User: What surface does this nanobody cover on its target, an SMI1/KNR4 family protein from Metabacillus fastidiosus?

Target: MDHWTDMIAVMMSVKQEMQKYDKEKLWGYYLPETAAAESKITEAENCLGFFLDPYYKEFLKHANGWKGFSQTIDLFGTEELCQSEDMKYANMILNAIENSVIEESSFSRDQLLPIAATKTDKDLFVLTKWNKSSPRIVIWFAGEEVERFDNFKQFFLAMIDYNKDDLDYLKDHD

Starting nanobody: DVQLVESGGGLVQPGGSLRLSCAASESISKIRKLAWYRQGPGEQRELVAVIFRIQGTHYADSVKGRFTISRDNAKNMVYLLMSNLRPEDTAVYYCNRDKDGPWGQGTQVTVSS

Backbone model:
């Protein structure tokens, strides 16, 4: 059962419709990156020093990141995950979050992997580092915790819904 | 259920400026879209400006270049800076996240000489 192919197709359709109605070009519209080879995922895990979350890894096998995933947020692929300028910036944002905010999340910074960020604001999405006993949640920070998602799949589905809200706006103000 | 309360309206001469404020009863950090609407006498309520959570603002053609929407998530505030006001900007201004309501009392802006 290939849920990722269907979910990616839904998001692509939403983004294509948004591009059609976004006459003022509020955002950029990009295709998802082509699927990551297994060797690229292994290289990223070796560089990071830990295994990627199974849902996120399965996504990467279908799409190796997605620029302009939601508004100006870029969703990272293997090229961003280790020692990229994008990851360096994302870690800067993570490190700038106040200690009290991180403590209230019930995680330490070293338990969190940036997986999506924007270069125009402090919004940051982190995935808890996977191991067999850890939660596999996604947390949205923007100076404070904004929202959390039960796993990477739920994060992806929520971002489809957020993009549909943007599309509804664009259609109403065509 | 977030409550949004508008303020900052008043009487102003043509060409003048006003800054409207919208105070939220709860955090607006998660709210993806916030907007100002206005309703003139006997008219339908219309969108004036919208601000998106991460990036993006959009304005009605009639106010482009004169009005600026902003949000301060830390203070739970949305603002509308109105410049070069015209008599046709006379309306009750409302802040809301959804065009279908619920609506607050709004704040009256009157532009007359």
């Amino acid at each position: 059962m290939d849920h990722w192919t269907d979910m990616i197709a839904v998001m692509m359709s939403v983004k294509q419709e948004m591009q059609k109605y976004d006459k003022e070009k509020l955002w950029g519209y990009y295709l998802p990156e082509t699927a990551a080879a297994e060797s690229k995922i292994t290289e990223a895990e070796n560089c990071l020093g830990f295994f990627l979350d199974p849902y996120y890894k399965e996504f990467l096998k279908h799409a190796n990141g997605w620029k302009g995933f939601s508004q100006t947020i870029d969703l990272f692929g293997t090229e961003e995950l280790c020692q990229s300028e994008d990851m360096k910036y994302a870690n800067m944002i993570l490190n700038a979050i106040e200690n009290s905010v991180i403590e209230e999340s019930s995680f330490s910074r070293d338990q969190l992997l940036p997986i999506a960020a924007t270069k125009t604001d402090k919004d940051l999405f982190v995935l808890t580092k996977w191991n067999k006993s850890s939660p596999r949640i996604v947390i949205w920070f923007a100076g404070e915790e904004v929202e959390r998602f039960d796993n990477f799949k739920q994060f992806f589905l929520a971002m489809i819904d957020y993009n549909k809200d943007d599309l509804d706006y664009l259609k109403d103000h065509d | 259920d977030v409550q949004l309360v508008e303020s900052g309206g008043g009487l102003v001469q043509p060409g003048g400026s006003l800054r409207l404020s919208c105070a939220a009863s709860e955090s607006i950090s998660k709210i993806r879209k916030l907007a100002w609407y206005r309703q003139g006498p006997g008219e339908q309520r219309e969108l004036v400006a919208v601000i998106f959570r991460i990036q993006g603002t959009h304005y009605a053609d009639s106010v482009k270049g004169r009005f600026t929407i902003s949000r301060d998530n830390a203070k739970n505030m949305v603002y509308l800076l109105m410049s070069n006001l015209r008599p046709e900007d006379t309306a009750v201004y409302y802040c809301n996240r959804d065009k279908d309501g619920p609506w607050g009392q709004g704040t009256q802006v009157t532009v007359s000489s």

Reply: It covers a helical stretch bearing target Tyr162, Asp166 and Tyr169, strand residues including Trp140, and loops around Trp27, Gln71 and Asp123. The surface mixes aromatic rings with acidic groups. All structures and binding effects here are model predictions, untested by experiment. Numbering is sequential along each chain, not by an antibody scheme.

User: What does R32L/V50F do to the nanobody?

Reply: It underperforms the starting sequence in silico. Arg32 in CDR1 normally forms a salt bridge with target Asp166 and a hydrogen bond with Ser70, neither possible for a leucine side chain. Val50 in CDR2 rests against target Tyr169. The variant has no reliable pose, and either change could be responsible.

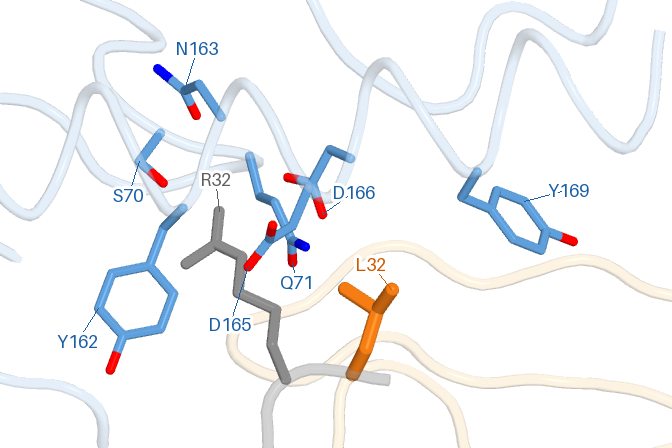
R32L beside target Ser70, Gln71, Tyr162 and Asp166, with the old side chain gray, the new one orange and target residues blue. Here and below, any dashes link polar atoms that lie close in one sampled model; the discussion ignores those that don't recur across predictions.

User: And V50P/T57V, both in CDR2?

Reply: This pair comes out behind in the prediction. Val50 lies against target Tyr169, while Thr57 only grazes Leu26. Proline might distort the backbone, but with no dependable pose that remains a guess.

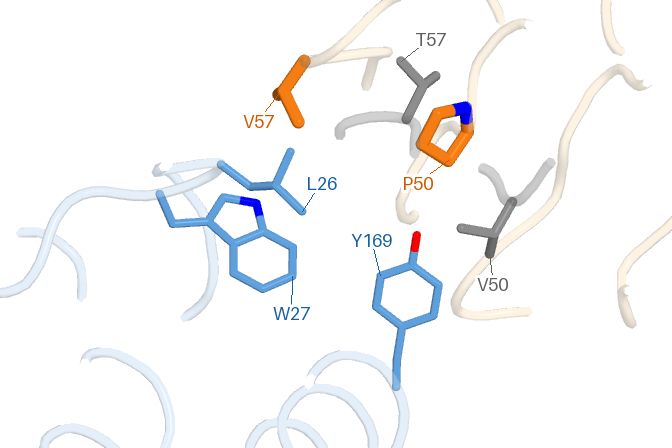
V50P/T57V near target Leu26, Trp27 and Tyr169.

User: How about I54V/H58K?

Reply: These CDR2 changes are expected to hurt. Ile54 nestles among target Gln71, Ile73, Thr118, Asp123 and Trp140, and His58 hydrogen-bonds to Glu24 and Tyr169. The variant cannot be placed confidently, so its contacts are unknown.

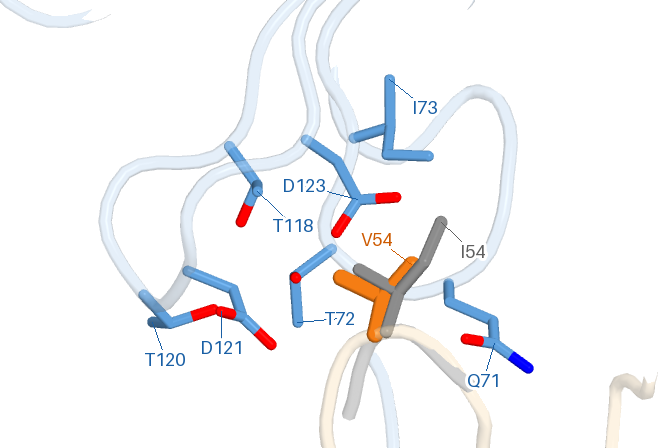
I54V amid target Gln71, Ile73, Thr118 and Asp123.

User: What happens with K33I/D98K?

Reply: It outperforms the starting design in silico and becomes the parent sequence. Ile33 in CDR1 touches target Tyr169 as lysine did, and CDR3 position 98 has no stable contact either way. Binder Lys99 gains a hydrogen bond to the backbone of target Asp172, and binder Asp61 no longer sits near the like-charged Glu24, though hydrogen bonds to target Trp27 and Tyr169 disappear. Neither change can claim the credit alone.

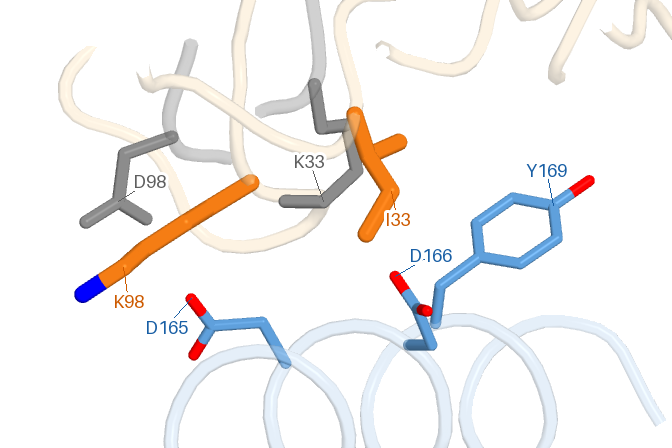
K33I/D98K, with target Asp165, Asp166 and Tyr169.

User: What about I54V by itself?

Reply: By the score it is inferior to the parent sequence. Valine keeps the backbone hydrogen bond to target Gln71 and the same neighbors, so the contacts offer no clear explanation. Perhaps the shorter side chain fills the space less well.

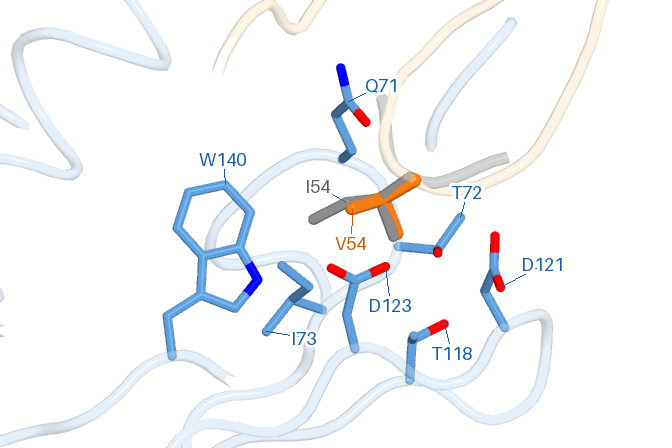
I54V among target Gln71, Ile73, Thr118 and Asp123.

User: And F52R in CDR2?

Reply: It comes out far behind in the prediction, with no trustworthy pose. Phe52 lies against target Leu26, Trp27 and Tyr169. That hydrophobic cluster probably suits a nonpolar ring much better than a flexible, charged chain.

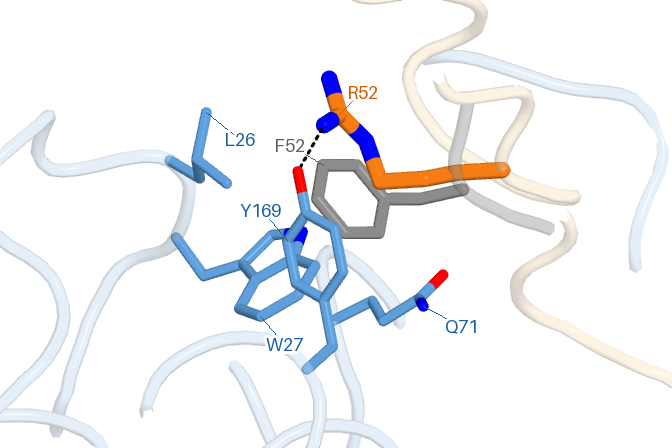
F52R facing target Leu26, Trp27 and Tyr169.

User: How does F52Y/K99F fare?

Reply: It is expected to hurt badly, and its pose is uncertain too. Tyrosine adds a hydroxyl where Phe52 meets the target's hydrophobic cluster, and phenylalanine replaces the lysine that bonds to the backbone of target Asp172. Either could be costly.

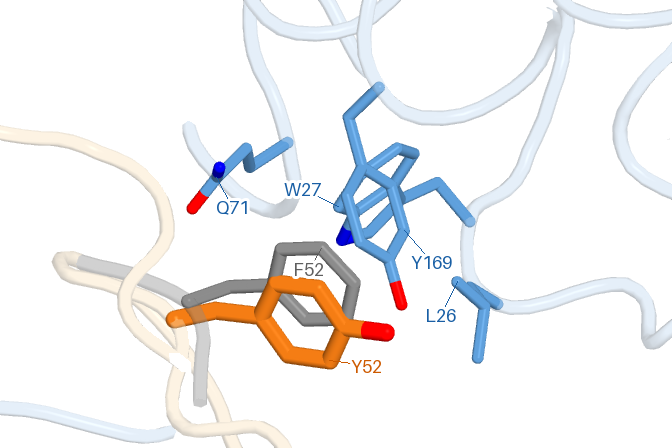
F52Y next to target Leu26, Trp27 and Tyr169.

User: What comes of K30N/Q55V?

Reply: It underperforms in silico. In CDR1, Lys30 touches target Glu147, whereas asparagine touches Trp140. In CDR2, valine keeps Gln55's contact with target Thr120 but loses the hydrogen bond. Binder Lys99 also loses its bond to target Asp172, so the cost may be spread over several polar contacts.

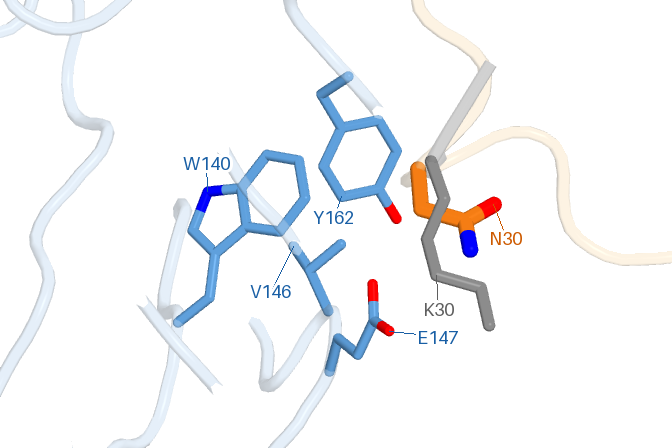
K30N near target Trp140, Val146 and Glu147.

User: And G56T?

Reply: This CDR2 change is superior by the score and joins the parent sequence. Glycine makes no lasting contact, while threonine presses against target Leu26 and Trp27 and hydrogen-bonds to Trp27. Its methyl and hydroxyl groups plausibly suit a greasy patch that also offers a polar partner.

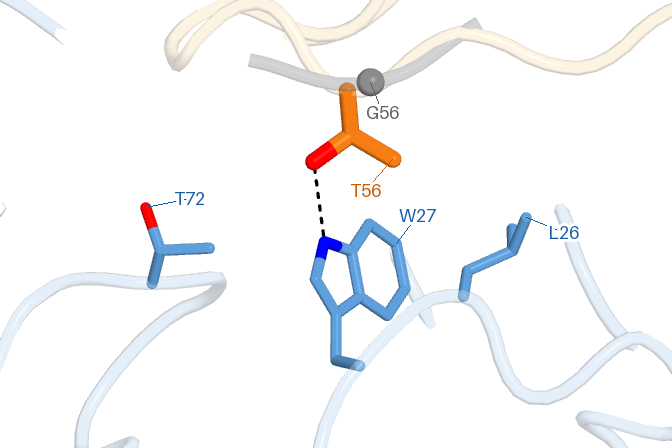
G56T beside target Leu26, Trp27 and Thr72.

User: What does I33L/R53M do?

Reply: It falls far behind in the prediction. Leu33 keeps the contact with target Tyr169. In CDR2, methionine still touches target Trp140 but cannot form Arg53's salt bridge with Asp123. The lost charge is the likelier cause, although the pair does not isolate it.

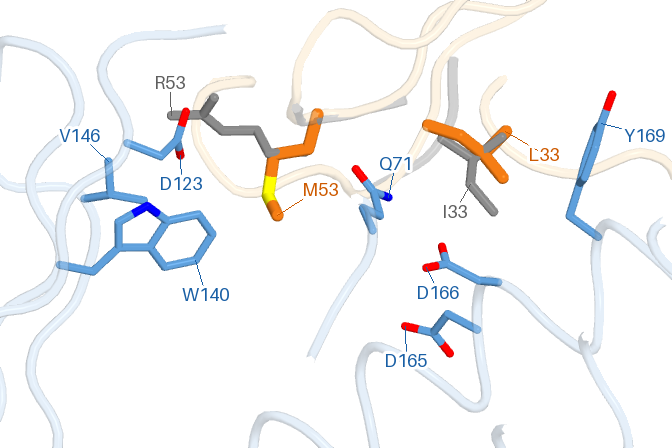
I33L/R53M, with target Asp123, Trp140 and Tyr169.

User: How about I54M?

Reply: It is expected to help, and it is carried forward. Methionine retains contact with target Gln71, Ile73 and Asp123, gives up Thr118, and adds a backbone hydrogen bond to Thr120 alongside the one to Gln71. An unbranched, flexible side chain may let the loop settle better.

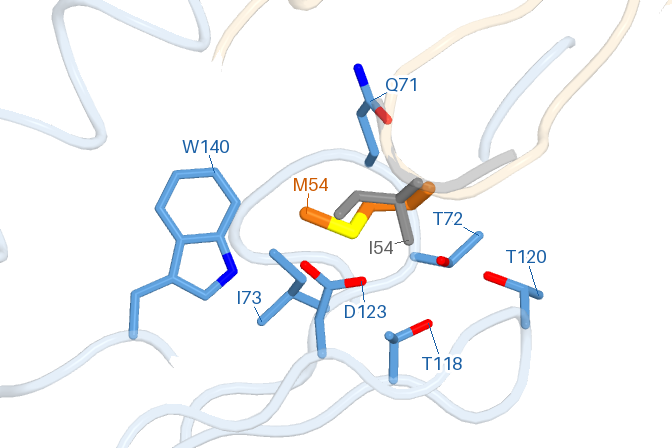
I54M surrounded by target Gln71, Ile73, Thr120 and Asp123.

User: And I33Q/H58F?

Reply: The variant comes out ahead in the prediction and is the new parent sequence. Gln33 keeps target Tyr169 but drops isoleucine's contact with Asp165. Phe58 touches target Glu24 and Leu26, as histidine did. Elsewhere, binder Lys30 reaches target Tyr162, while binder Ser29 loses a hydrogen bond to target Glu144. A less polar ring may suit Leu26, but these contacts do not settle which change matters.

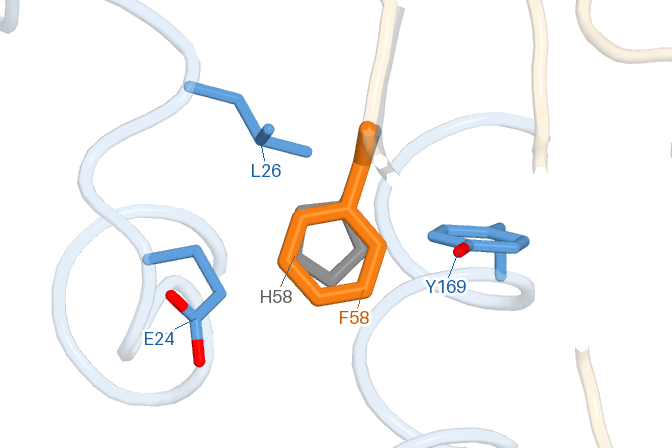
H58F near target Glu24, Leu26 and Tyr169.

User: What is the effect of S29F/R53S?

Reply: It is far inferior by the score. Ser29 in CDR1 only brushes target Trp140 and Val146, and phenylalanine finds no steady partner. Ser53 trades arginine's salt bridges with target Asp121 and Asp123, and its Trp140 contact, for a hydrogen bond to Gln71 and contact with Tyr162. Binder Arg32 also loses target Ser70 and Gln71 while pairing with Asp165, suggesting a wider shift.

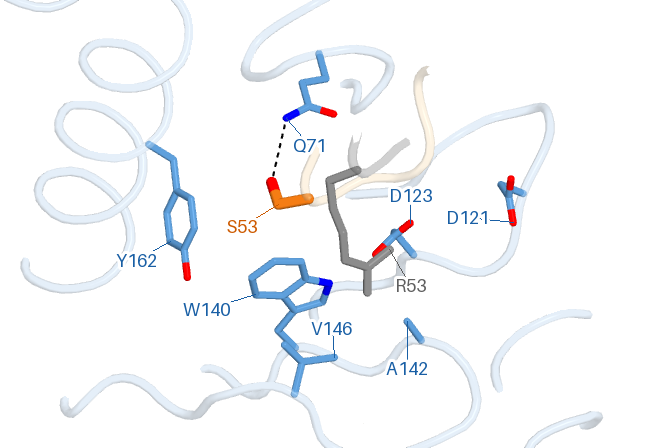
R53S amid target Gln71, Asp121, Asp123 and Trp140.

User: And V50M/T56N?

Reply: It underperforms by a wide margin in silico. Met50 still touches target Tyr169. Asn56 hydrogen-bonds to target Trp27 and the Leu26 backbone but loses threonine's snug fit against both. Binder Leu47 and Phe58 also lose target His173 and Leu26, respectively. Weaker nonpolar packing may be the cause, with either change contributing.

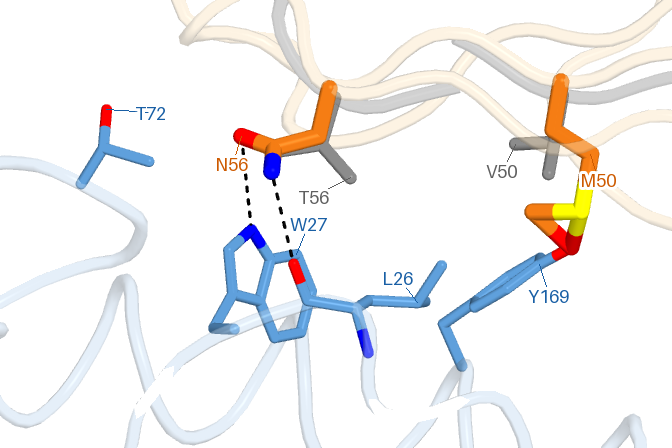
V50M/T56N beside target Leu26, Trp27 and Tyr169.

User: What about R53S/M54L?

Reply: The pair is expected to hurt. Ser53 hydrogen-bonds to target Gln71 but forms neither salt bridge. Leu54 keeps methionine's packing partners yet lacks the backbone hydrogen bond to target Thr120. Both losses could count.

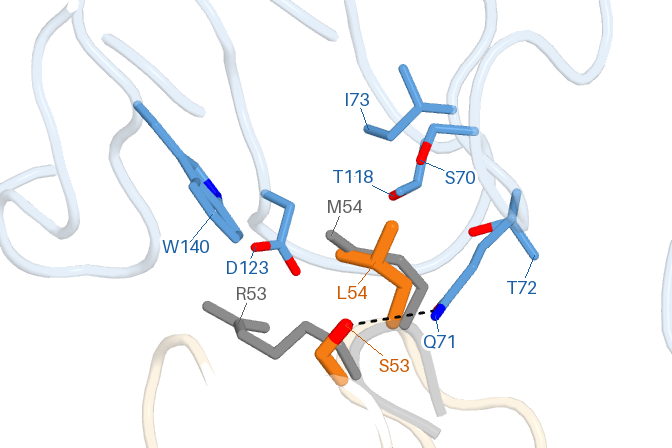
R53S/M54L among target Gln71, Ile73, Asp123 and Trp140.

User: And R53S alone?

Reply: It comes out behind the parent sequence in the prediction. A hydrogen bond to target Gln71 apparently cannot replace salt bridges with Asp121 and Asp123 plus contact with Trp140. This isolates position 53, and agrees with the poorer result of every other variant that removes its arginine.

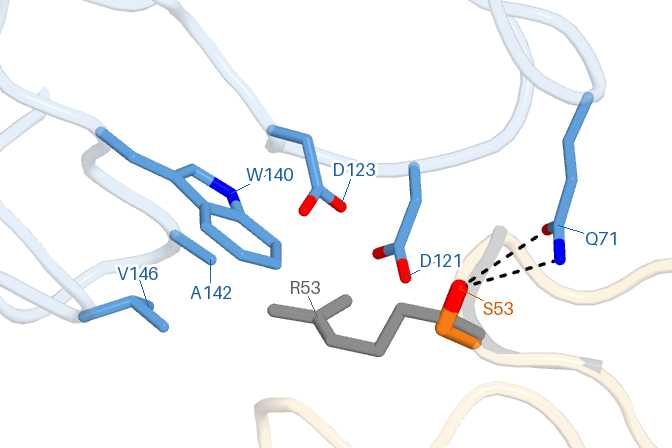
R53S near target Gln71, Asp121, Asp123 and Trp140.

User: Which design is best overall?

Reply: The one carrying K33Q/I54M/G56T/H58F/D98K. It is far superior to the start by the score, and its interface is predicted with confidence.

Final nanobody: DVQLVESGGGLVQPGGSLRLSCAASESISKIRQLAWYRQGPGEQRELVAVIFRMQTTFYADSVKGRFTISRDNAKNMVYLLMSNLRPEDTAVYYCNRKKDGPWGQGTQVTVSS

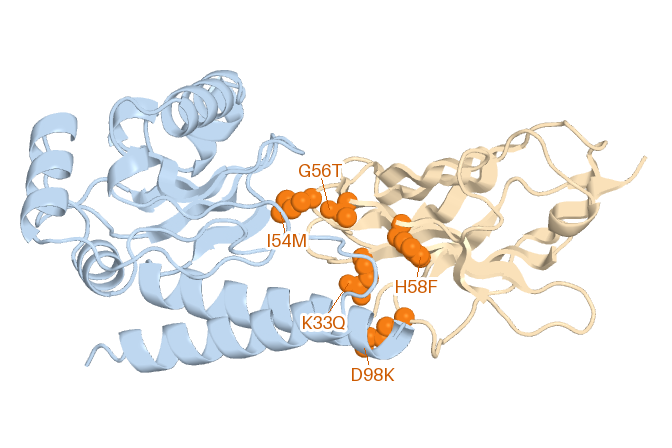
The whole final complex, with the target pale blue, the binder pale orange and side chains that differ from the start as orange spheres.

User: So what does this target want from a binder?

Reply: The predictions favor an interface carried largely by CDR2, with the clearest evidence from single changes. Position 52 suits phenylalanine against target Leu26, Trp27 and Tyr169. Position 53 suits arginine, which reaches target Asp121 and Asp123 while lying on Trp140. At 54, methionine is preferred to isoleucine, and isoleucine to valine. At 56, threonine supplies both packing and a hydrogen bond to target Trp27.

Other preferences are less certain because they come from paired changes. The best design has Arg32 pairing with target Asp166, Lys30 beside Glu147, and Lys99 bonding to the backbone of Asp172. Its Val50 and Gln33 meet target Tyr169, Phe58 meets Leu26, and Gln55 hydrogen-bonds to Asp121.

The predictions argue against removing the arginine at 53, putting a charge at 52 or shortening the side chain at 54. More tentatively, they disfavor proline or bulkier residues at 50, and giving up nonpolar packing at 56 for another hydrogen bond.